# Antibody Fv designs against a Phyllostomus CEACAM21-like protein

The target is carcinoembryonic antigen-related cell adhesion molecule 21-like from Phyllostomus, possibly a single domain of it.

Target (residues unprefixed): MKHSGIYTVLVQLQGCQKMIACGQLTVYPLMRAPTLLASNTTVTENKDAVVLTCYTNSHDIQWFFKGRSLMLTERMELSRDRRNLTIYPVLREDSGDYQCKAFNPMCSAISASLALDVKFE

Starting Fv (heavy chain H:, light chain L:, each numbered sequentially): VH: QVKLQQSGAEFVKAGASVKLSCKTSGYTFTPAFLHWVKQSPGQGLEWIGEININIGYTNYNQKFKGKATLTVDKSSSTAYMHLNSLTSEDSAVYYCTSLGTKKDSWGQGTTVTVSS VL: DIELTQSPLSLPVSLGDQASISCTSSQSRGSSLLRRTVHWYLQKPGQSPKLLIYTTSNLASGVPDRFSGSGSGTDFTLKISRVEAADLGIYFCSQTRLLKETFGGGTKLEIK

In silico complex, binder last:
């Protein structure tokens, strides 16, 4: 961001003279969308594991499945830093679109959807 | 580099409450979560819980639900842990920590001594 | 809740010895996933704990390569190829399960 610095704000209070205040404005870079990748996008039910990895420089990460916040099940492990989601064994109900969303104090960005396809007989 | 400065030692009577603080400094977006860990005399480490310092979301060890309450003051970059209904079993050193991967930061610890 | 069992509880060594510390997880379900969840810490006398090894085998920043970690199934090992005085203290393993943390009971590395 190119516009960090000292900015002047005019404040007019009810029944008062105009006030001039200066403050430090911190400008954050635009948040880049994370990249979500899978170890495999096509996997076999009850046999395979999958690792989904959210690539971002942000430390605040949230996961989505089928457009809703991901609910962890006993077959899932999310890494301490929330960058790696492991599912083992995969079940047919794990098929669908996954996304990760990264945050900074000012804004957020969401990854493209990654479709996981769990094959079964 | 995140630095974590904890509040000073606490000497309190059983039944009282205490509020411990952990001030973060030297940061650039790291870490998102701050964890609290108890170390009792002669015992190992127990994870108490975590708090997201940006939005205040908490996640507790079941053992400490009802005992510990984690909060954050975003304007001062300070996390707090409130311990209620203190007993001698709460006498310990309490750490705040990032519990990161690859690199972590730990506060210096706050000793709480509970007298009967 | 899971339990982490460390052994030995105390490990007396001479400087320059090899040291080996084990950690066993009570979590049997999904044991092939555990390597990403297990970490090691050193607490030197009078200091806070500090990360040594994350995800079973990766050295934390600034940790010398005489430290190594390994594991399979539910069993995990930390090794020190040549113990130095700076390595003395208490070693803890930890495991993350469903975003909750558990620590092992500790292993004290001390001089014979």
């Amino acid at each position: 961001m190119k516009h960090s610095g000292i900015y002047t704000v005019l404040v007019q209070l009810q029944g008062c003279q105009k006030m001039i205040a200066c403050g430090q404005l911190t400008v954050y870079p635009l948040m880049r969308a994370p990249t979500l990748l899978a170890s495999n996008t096509t996997v076999t039910e009850n046999k395979d594991a999958v690792v989904l990895t959210c690539y971002t420089n942000s430390h605040d990460i949230q996961w989505f499945f089928k457009g809703r916040s991901l609910m962890l099940t006993e077959r899932m492990e999310l890494s301490r830093d929330r960058r790696n989601l492991t599912i083992y064994p995969v079940l047919r109900e794990d098929s669908g679109d996954y996304q990760c969303k990264a945050f900074n104090p000012m804004c957020s960005a969401i990854s493209a959807s990654l479709a996981l396809d769990v094959k079964f007989e | 580099q995140v630095k974590l400065q904890q509040s000073g030692a606490e000497f309190v009577k059983a039944g009282a409450s205490v509020k411990l603080s952990c001030k973060t400094s030297g940061y650039t977006f790291t870490p998102a979560f701050l964890h609290w860990v108890k170390q009792s005399p002669g015992q190992g480490l127990e994870w108490i819980g975590e708090i997201n310092i940006n939005i205040g979301y908490t996640n507790y060890n079941q053992k400490f639900k009802g005992k510990a309450t984690l909060t954050v003051d975003k304007s001062s970059s300070t996390a707090y842990m409130h311990l209620n209904s203190l007993t001698s079993e709460d006498s310990a050193v309490y750490y705040c920590t990032s519990l990161g991967t690859k690199k972590d930061s730990w506060g210096q610890g706050t000793t709480v001594t509970v007298s009967s | 809740d899971i339990e982490l069992t460390q052994s030995p509880l105390s490990l007396p060594v001479s400087l320059g010895d090899q040291a080996s510390i084990s950690c066993t997880s009570s979590q049997s379900r999904g044991s092939s996933l555990l390597r990403r969840t297990v970490h090691w810490y050193l607490q030197k006398p009078g200091q806070s704990p500090k990360l040594l090894i994350y995800t079973t085998s990766n050295l934390a920043s600034g940790v010398p390569d005489r430290f190594s970690g390994s594991g399979s199934g539910t069993d995990f090992t930390l090794k020190i190829s040549r113990v130095e005085a700076a390595d003395l203290g208490i070693y803890f393993c930890s495991q993350t399960r469903l975003l909750k943390e558990t620590f092992g009971g500790g292993t004290k590395l001390e001089i014979k």

All structures and outcomes here are model predictions, and no binding was measured.

## 1. H:A32G

H:A32G, in CDR-H1, scores level with the starting design and is not kept. Alanine rests against H59 and D60, while glycine only grazes them, so the methyl group appears to contribute little.

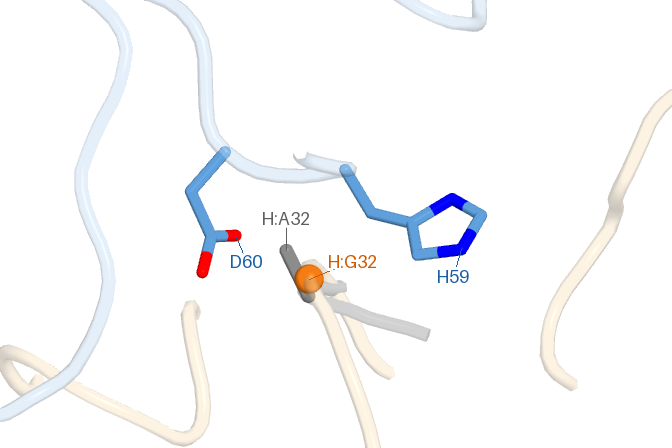
H:A32G near H59 and D60, with the old side chain gray, the new one orange and target residues blue. These views use one predicted model apiece and draw its polar contacts as dashes; the text counts only contacts that most of the models share.

## 2. L:R29L and L:L33K

Together, L:R29L and L:L33K in CDR-L1 are disfavored by the calculation. Originally L:R29 brushes E74 and R75, and L:L33 lies against T86 and Y88. The variant cannot be placed reliably, so its contacts are unknown. Putting a charge where leucine meets a tyrosine ring is one possible cost.

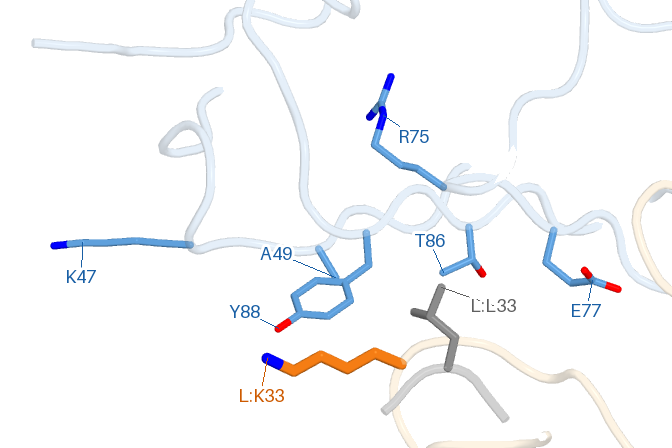
L:L33K with K47, A49, R75, E77, T86 and Y88.

## 3. L:R97P

L:R97P, in CDR-L3, scores far below the starting design. The arginine forms salt bridges with E74 and E77 and hydrogen-bonds to the E74 backbone. Proline offers neither charge nor a hydrogen-bond donor and may reshape the loop, which could explain why the model finds no dependable binding mode.

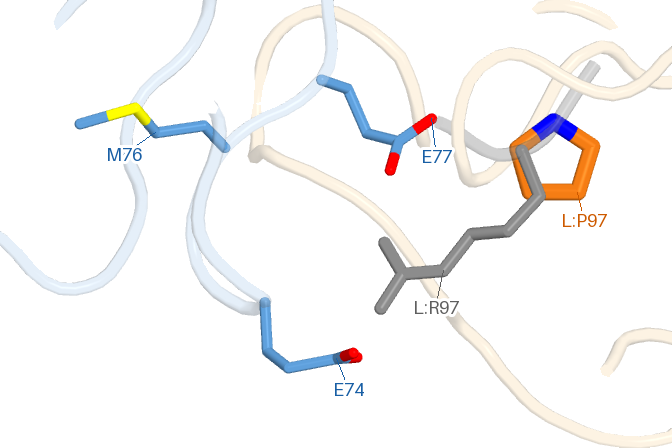
L:R97P laid onto the earlier design's pose, with E74, M76 and E77.

## 4. H:F29I and H:F33Y

The CDR-H1 pair H:F29I and H:F33Y is computed to be favorable and becomes the best design so far. Isoleucine gives up phenylalanine's contacts with Y28 and P105 and only skims H59. Tyrosine keeps a ring against R82 and adds a hydrogen bond to it, while H:T101 gains contact with D81. The extra bond is a plausible benefit, but neither substitution is tested alone.

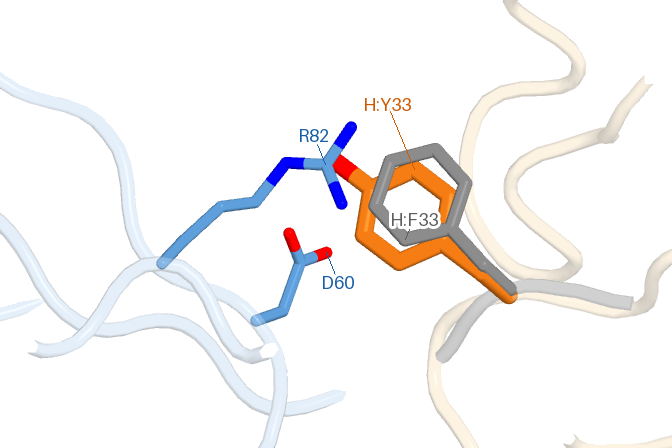
H:F33Y with D60 and R82.

## 5. H:Y33D and L:R36Y

Combining H:Y33D with L:R36Y is expected to hurt greatly, and the predicted placement is unreliable. Aspartate removes the ring that lies against R82 and hydrogen-bonds to it, while L:R36, in CDR-L1, had only marginal contact with V51 and N84. An acid might seem a natural partner for R82, but this short one may not replace a broad aromatic surface.

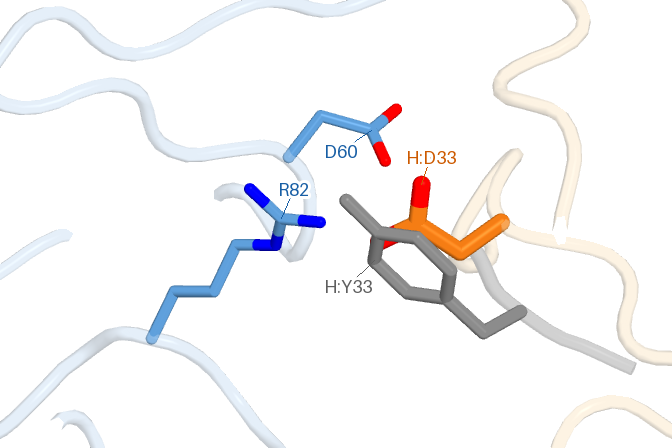
H:Y33D with D60 and R82.

## 6. H:Y33M and L:S94Q

With H:Y33M and L:S94Q, the Fv is far less likely to bind, by the model, and has no trustworthy pose. Methionine lacks the ring and hydroxyl that engage R82. In CDR-L3, glutamine may be too long to reproduce serine's hydrogen bond to R80. Either could be responsible.

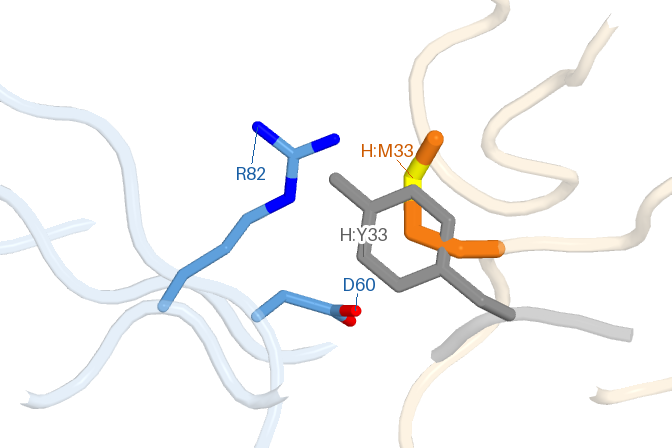
H:Y33M with D60 and R82.

## 7. H:I53R and H:T101E

H:I53R with H:T101E is favored by the calculation, and both are carried forward. Position 53, in CDR-H2, has no lasting target contact before or after. In CDR-H3, glutamate keeps threonine's contact with D81 and adds a hydrogen bond to the R80 backbone, as does neighboring H:G100.

These bonds may outweigh the like charge beside D81 and the loss of both the H:Y33 hydrogen bond to R82 and the H:A32 contact with H59. An indirect effect of H:R53 remains possible.

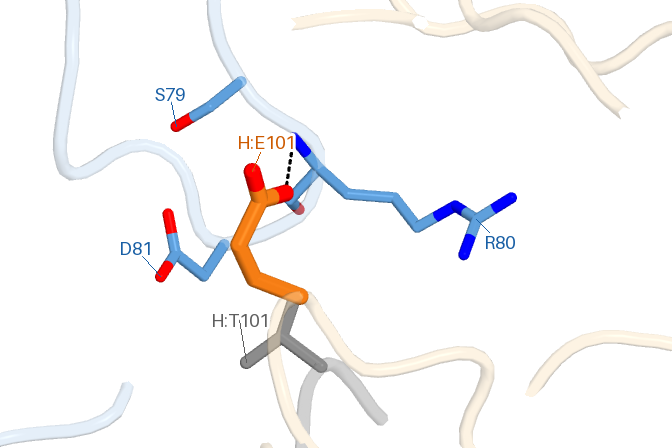
H:T101E with S79, R80 and D81.

## 8. H:E50H and H:L99F

H:E50H plus H:L99F scores below the best design so far. Histidine in CDR-H2 barely reaches R82, where glutamate formed a salt bridge. Phenylalanine in CDR-H3 still rests on R80, which gains contacts with H:D104 and L:T96. However, the hydrogen bonds from H:N52 to D60 and from H:G100 to R80 disappear. The lost polar contacts probably outweigh the gains.

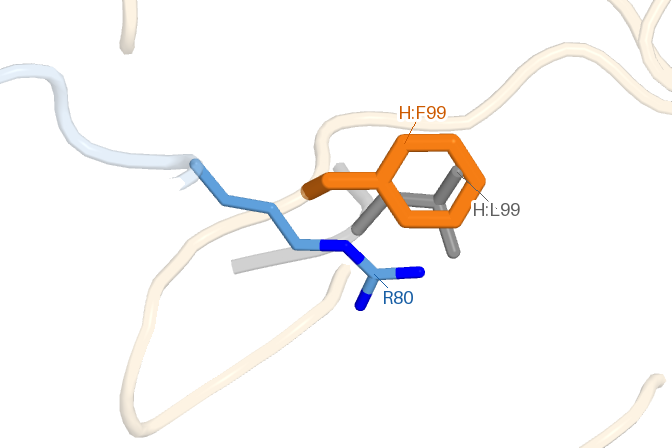
H:L99F with R80.

## 9. L:R29I and L:E101Y

L:R29I and L:E101Y together are computed to be strongly unfavorable. In the best design so far, L:R29 forms a salt bridge with E74, and L:E101, in CDR-L3, forms one with R80. Isoleucine loses touch with the target and tyrosine only grazes R80. The Fv repositions, bringing L:L34 against M76 and T86 but taking H:E101 off R80 and D81. The new packing seems a poor exchange for complementary charges.

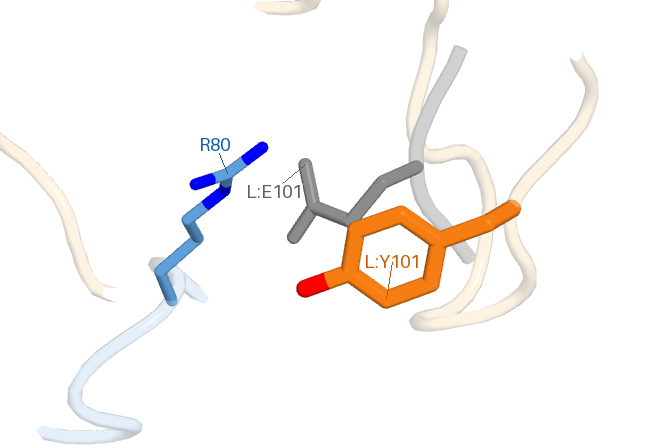
L:E101Y with R80.

## 10. L:H39E and L:S94E

The pair L:H39E and L:S94E is expected to hurt. Both glutamates form salt bridges with R80, replacing a packing contact from histidine in CDR-L1 and a hydrogen bond from serine. Yet the Fv settles differently, and H:G100 and H:E101 lose their hydrogen bonds to R80. With L:E101 already paired to this arginine, more acids may simply crowd the site.

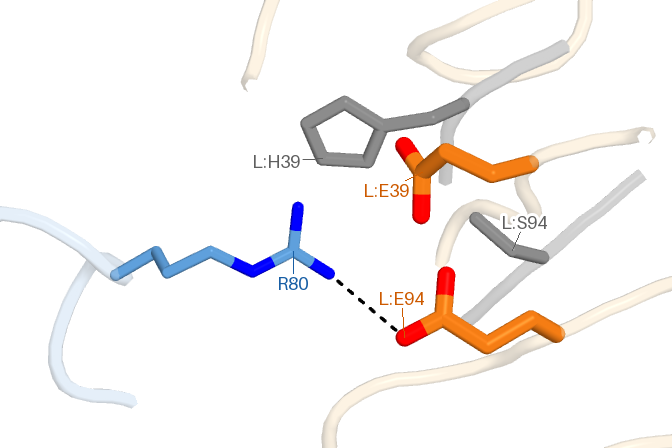
L:H39E and L:S94E with R80.

## 11. H:T30I and H:N54H

H:T30I with H:N54H makes no clear difference to the prediction and is not kept. Position 30, in CDR-H1, only brushes H59 with either side chain. In CDR-H2, histidine settles against P105, whereas asparagine touches D60 and P105 lightly. Added bulk here brings no evident benefit.

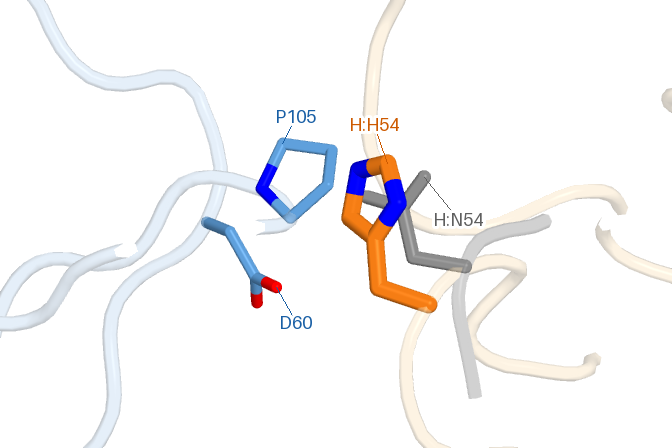
H:N54H with D60 and P105.

## 12. L:T37E

L:T37E, in CDR-L1, is disfavored by the calculation. Threonine sits against E77, but glutamate holds no target contact, plausibly because the two acids repel. L:L34 takes over from L:L33 at T86 and also meets Y88, while L:R97 loses its packing against E74.

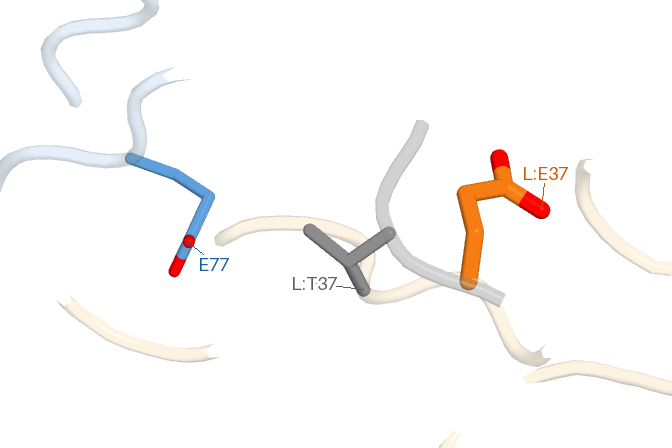
L:T37E with E77.

## 13. L:T37D and L:L99A

L:T37D combined with L:L99A scores below the best design so far. Aspartate, like glutamate, loses contact with E77, consistent with repulsion. In CDR-L3, leucine fits against L72, L78 and R82, whereas alanine scarcely reaches L72. The Fv moves, and L:R97 loses its hydrogen bond to the E74 backbone. The cost of the smaller side chain cannot be separated from that of the acid.

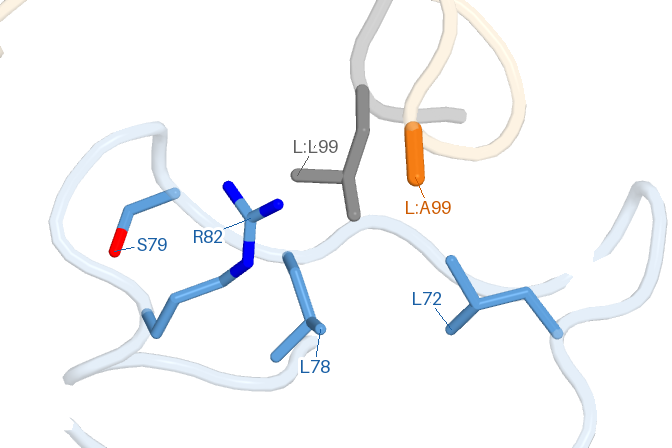
L:L99A with L72, L78, S79 and R82.

## 14. L:S32D

L:S32D, in CDR-L1, is expected to help and joins the best design so far. Serine grazes Y88, and aspartate makes no persistent target contact. Elsewhere, L:R29 gains a hydrogen bond to the E74 backbone, H:E101 loses its bond to the R80 backbone, and L:R97 loses packing against E74. The contacts do not clearly explain the gain, which may reflect a change in loop shape.

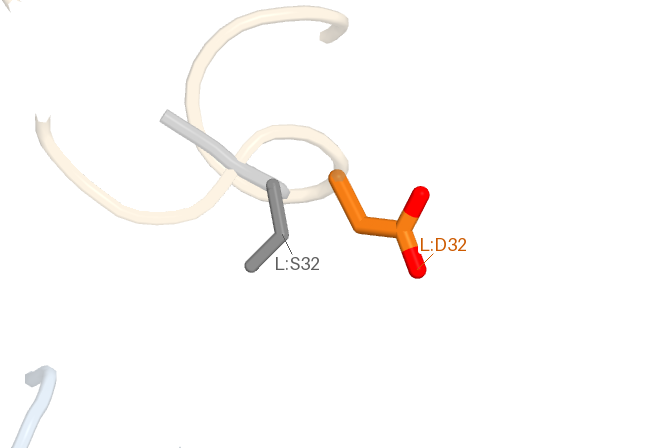
L:S32D, with the old binder laid onto the new pose and no target residue near enough to draw.

## 15. H:P31S and L:L33N

H:P31S with L:L33N is less likely to bind, by the model. In CDR-H1, serine brushes H59 much as proline does. Asparagine keeps leucine's contact with Y88 but not with T86, and L:R29 loses its hydrogen bond to E74. A smaller, polar side chain may cover this surface less well.

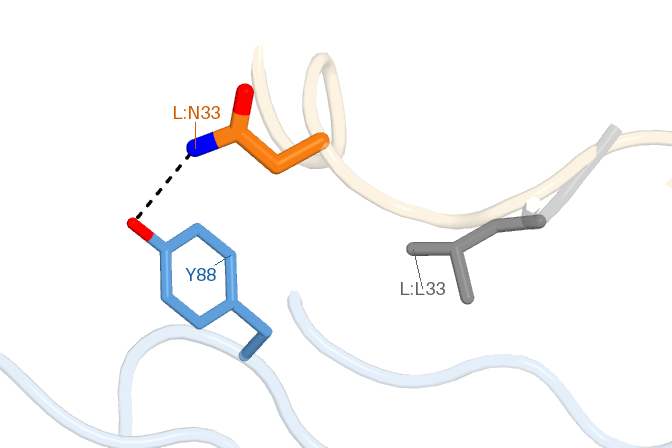
L:L33N beside Y88, with the old binder laid onto the new pose.

## 16. L:S31L and L:L33N

L:S31L with L:L33N is strongly disfavored by the calculation. Position 31, in CDR-L1, previously had no stable target contact. Its leucine now lies against Y88, while asparagine at 33 leaves both T86 and Y88. L:T37 also loses E77, although H:E101 regains its bond to R80. The new leucine may rearrange the loop without replacing what L:L33 supplies.

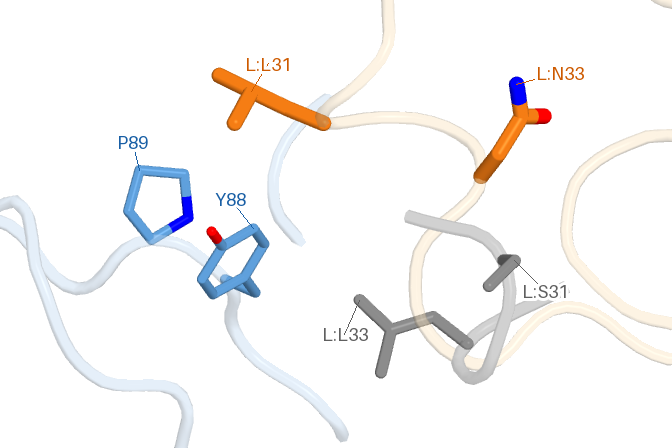
L:L33N and L:S31L with Y88 and P89, the old binder laid onto the new pose.

## 17. H:L99R and L:S31L

H:L99R plus L:S31L scores far below the best design so far. Arginine stays against R80, as leucine did, but puts like charges together. R80 gains a salt bridge with H:D104 and loses its hydrogen bond with H:G100. L:L31 does not engage the target, L:L33 trades Y88 for R75, and L:R29 loses its bond to E74. Repulsion is a plausible cause, but both designs containing L:S31L fare much worse, so it may share the blame.

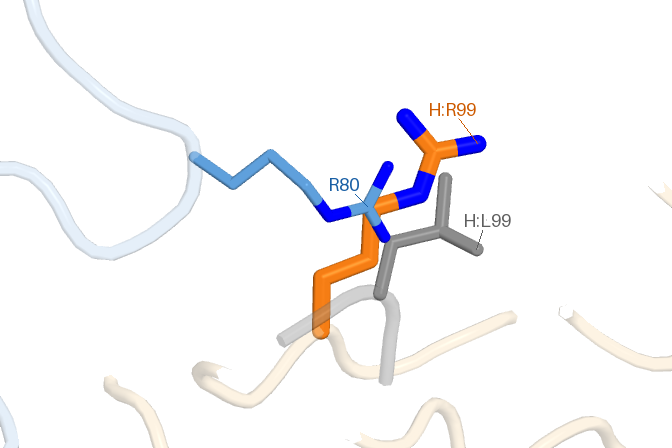
H:L99R with R80.

## The best design and what the target wants

Design 14 is the best overall, carrying H:F29I, H:F33Y, H:I53R, H:T101E and L:S32D. It scores far above the start, with moderate confidence in its predicted interface.

Final Fv: VH: QVKLQQSGAEFVKAGASVKLSCKTSGYTITPAYLHWVKQSPGQGLEWIGEINRNIGYTNYNQKFKGKATLTVDKSSSTAYMHLNSLTSEDSAVYYCTSLGEKKDSWGQGTTVTVSS VL: DIELTQSPLSLPVSLGDQASISCTSSQSRGSDLLRRTVHWYLQKPGQSPKLLIYTTSNLASGVPDRFSGSGSGTDFTLKISRVEAADLGIYFCSQTRLLKETFGGGTKLEIK

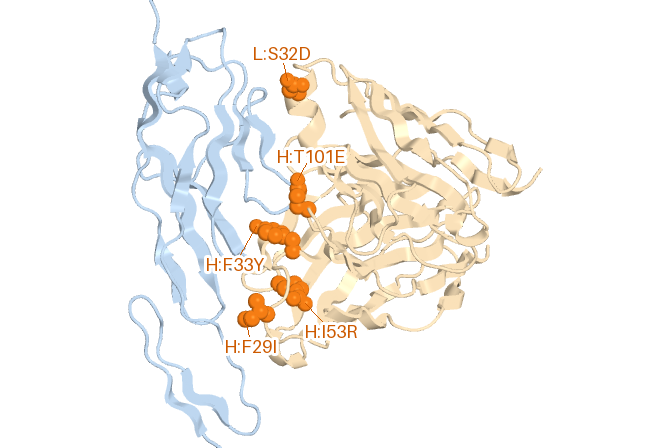
The final complex, with the target pale blue, the binder pale orange and side chains that differ from the start as orange spheres.

The predictions favor a mixed pocket around R80: a salt bridge from L:E101, hydrogen bonds from L:S94, framework L:Y41 and the H:G100 backbone, and packing from L:H39 and H:L99. At R82 they favor an aromatic ring at H:33 and an acid at H:50. H:N52 and H:N54 supply hydrogen bonds to nearby D60.

The acidic E74 and E77 are best matched by L:R97, supported by L:R29 and a neutral L:T37. Leucine suits L:99, against L72 and L78, and L:33, against T86 and Y88. Acids at H:101 and L:32 belong to favored designs, though the reasons are less certain.

The predictions argue against proline at L:97 and acids at L:37. With less certainty, because the substitutions came in pairs, they also discourage extra charges of either sign around R80, losing the ring at H:33, polar residues at L:33 and leucine at L:31.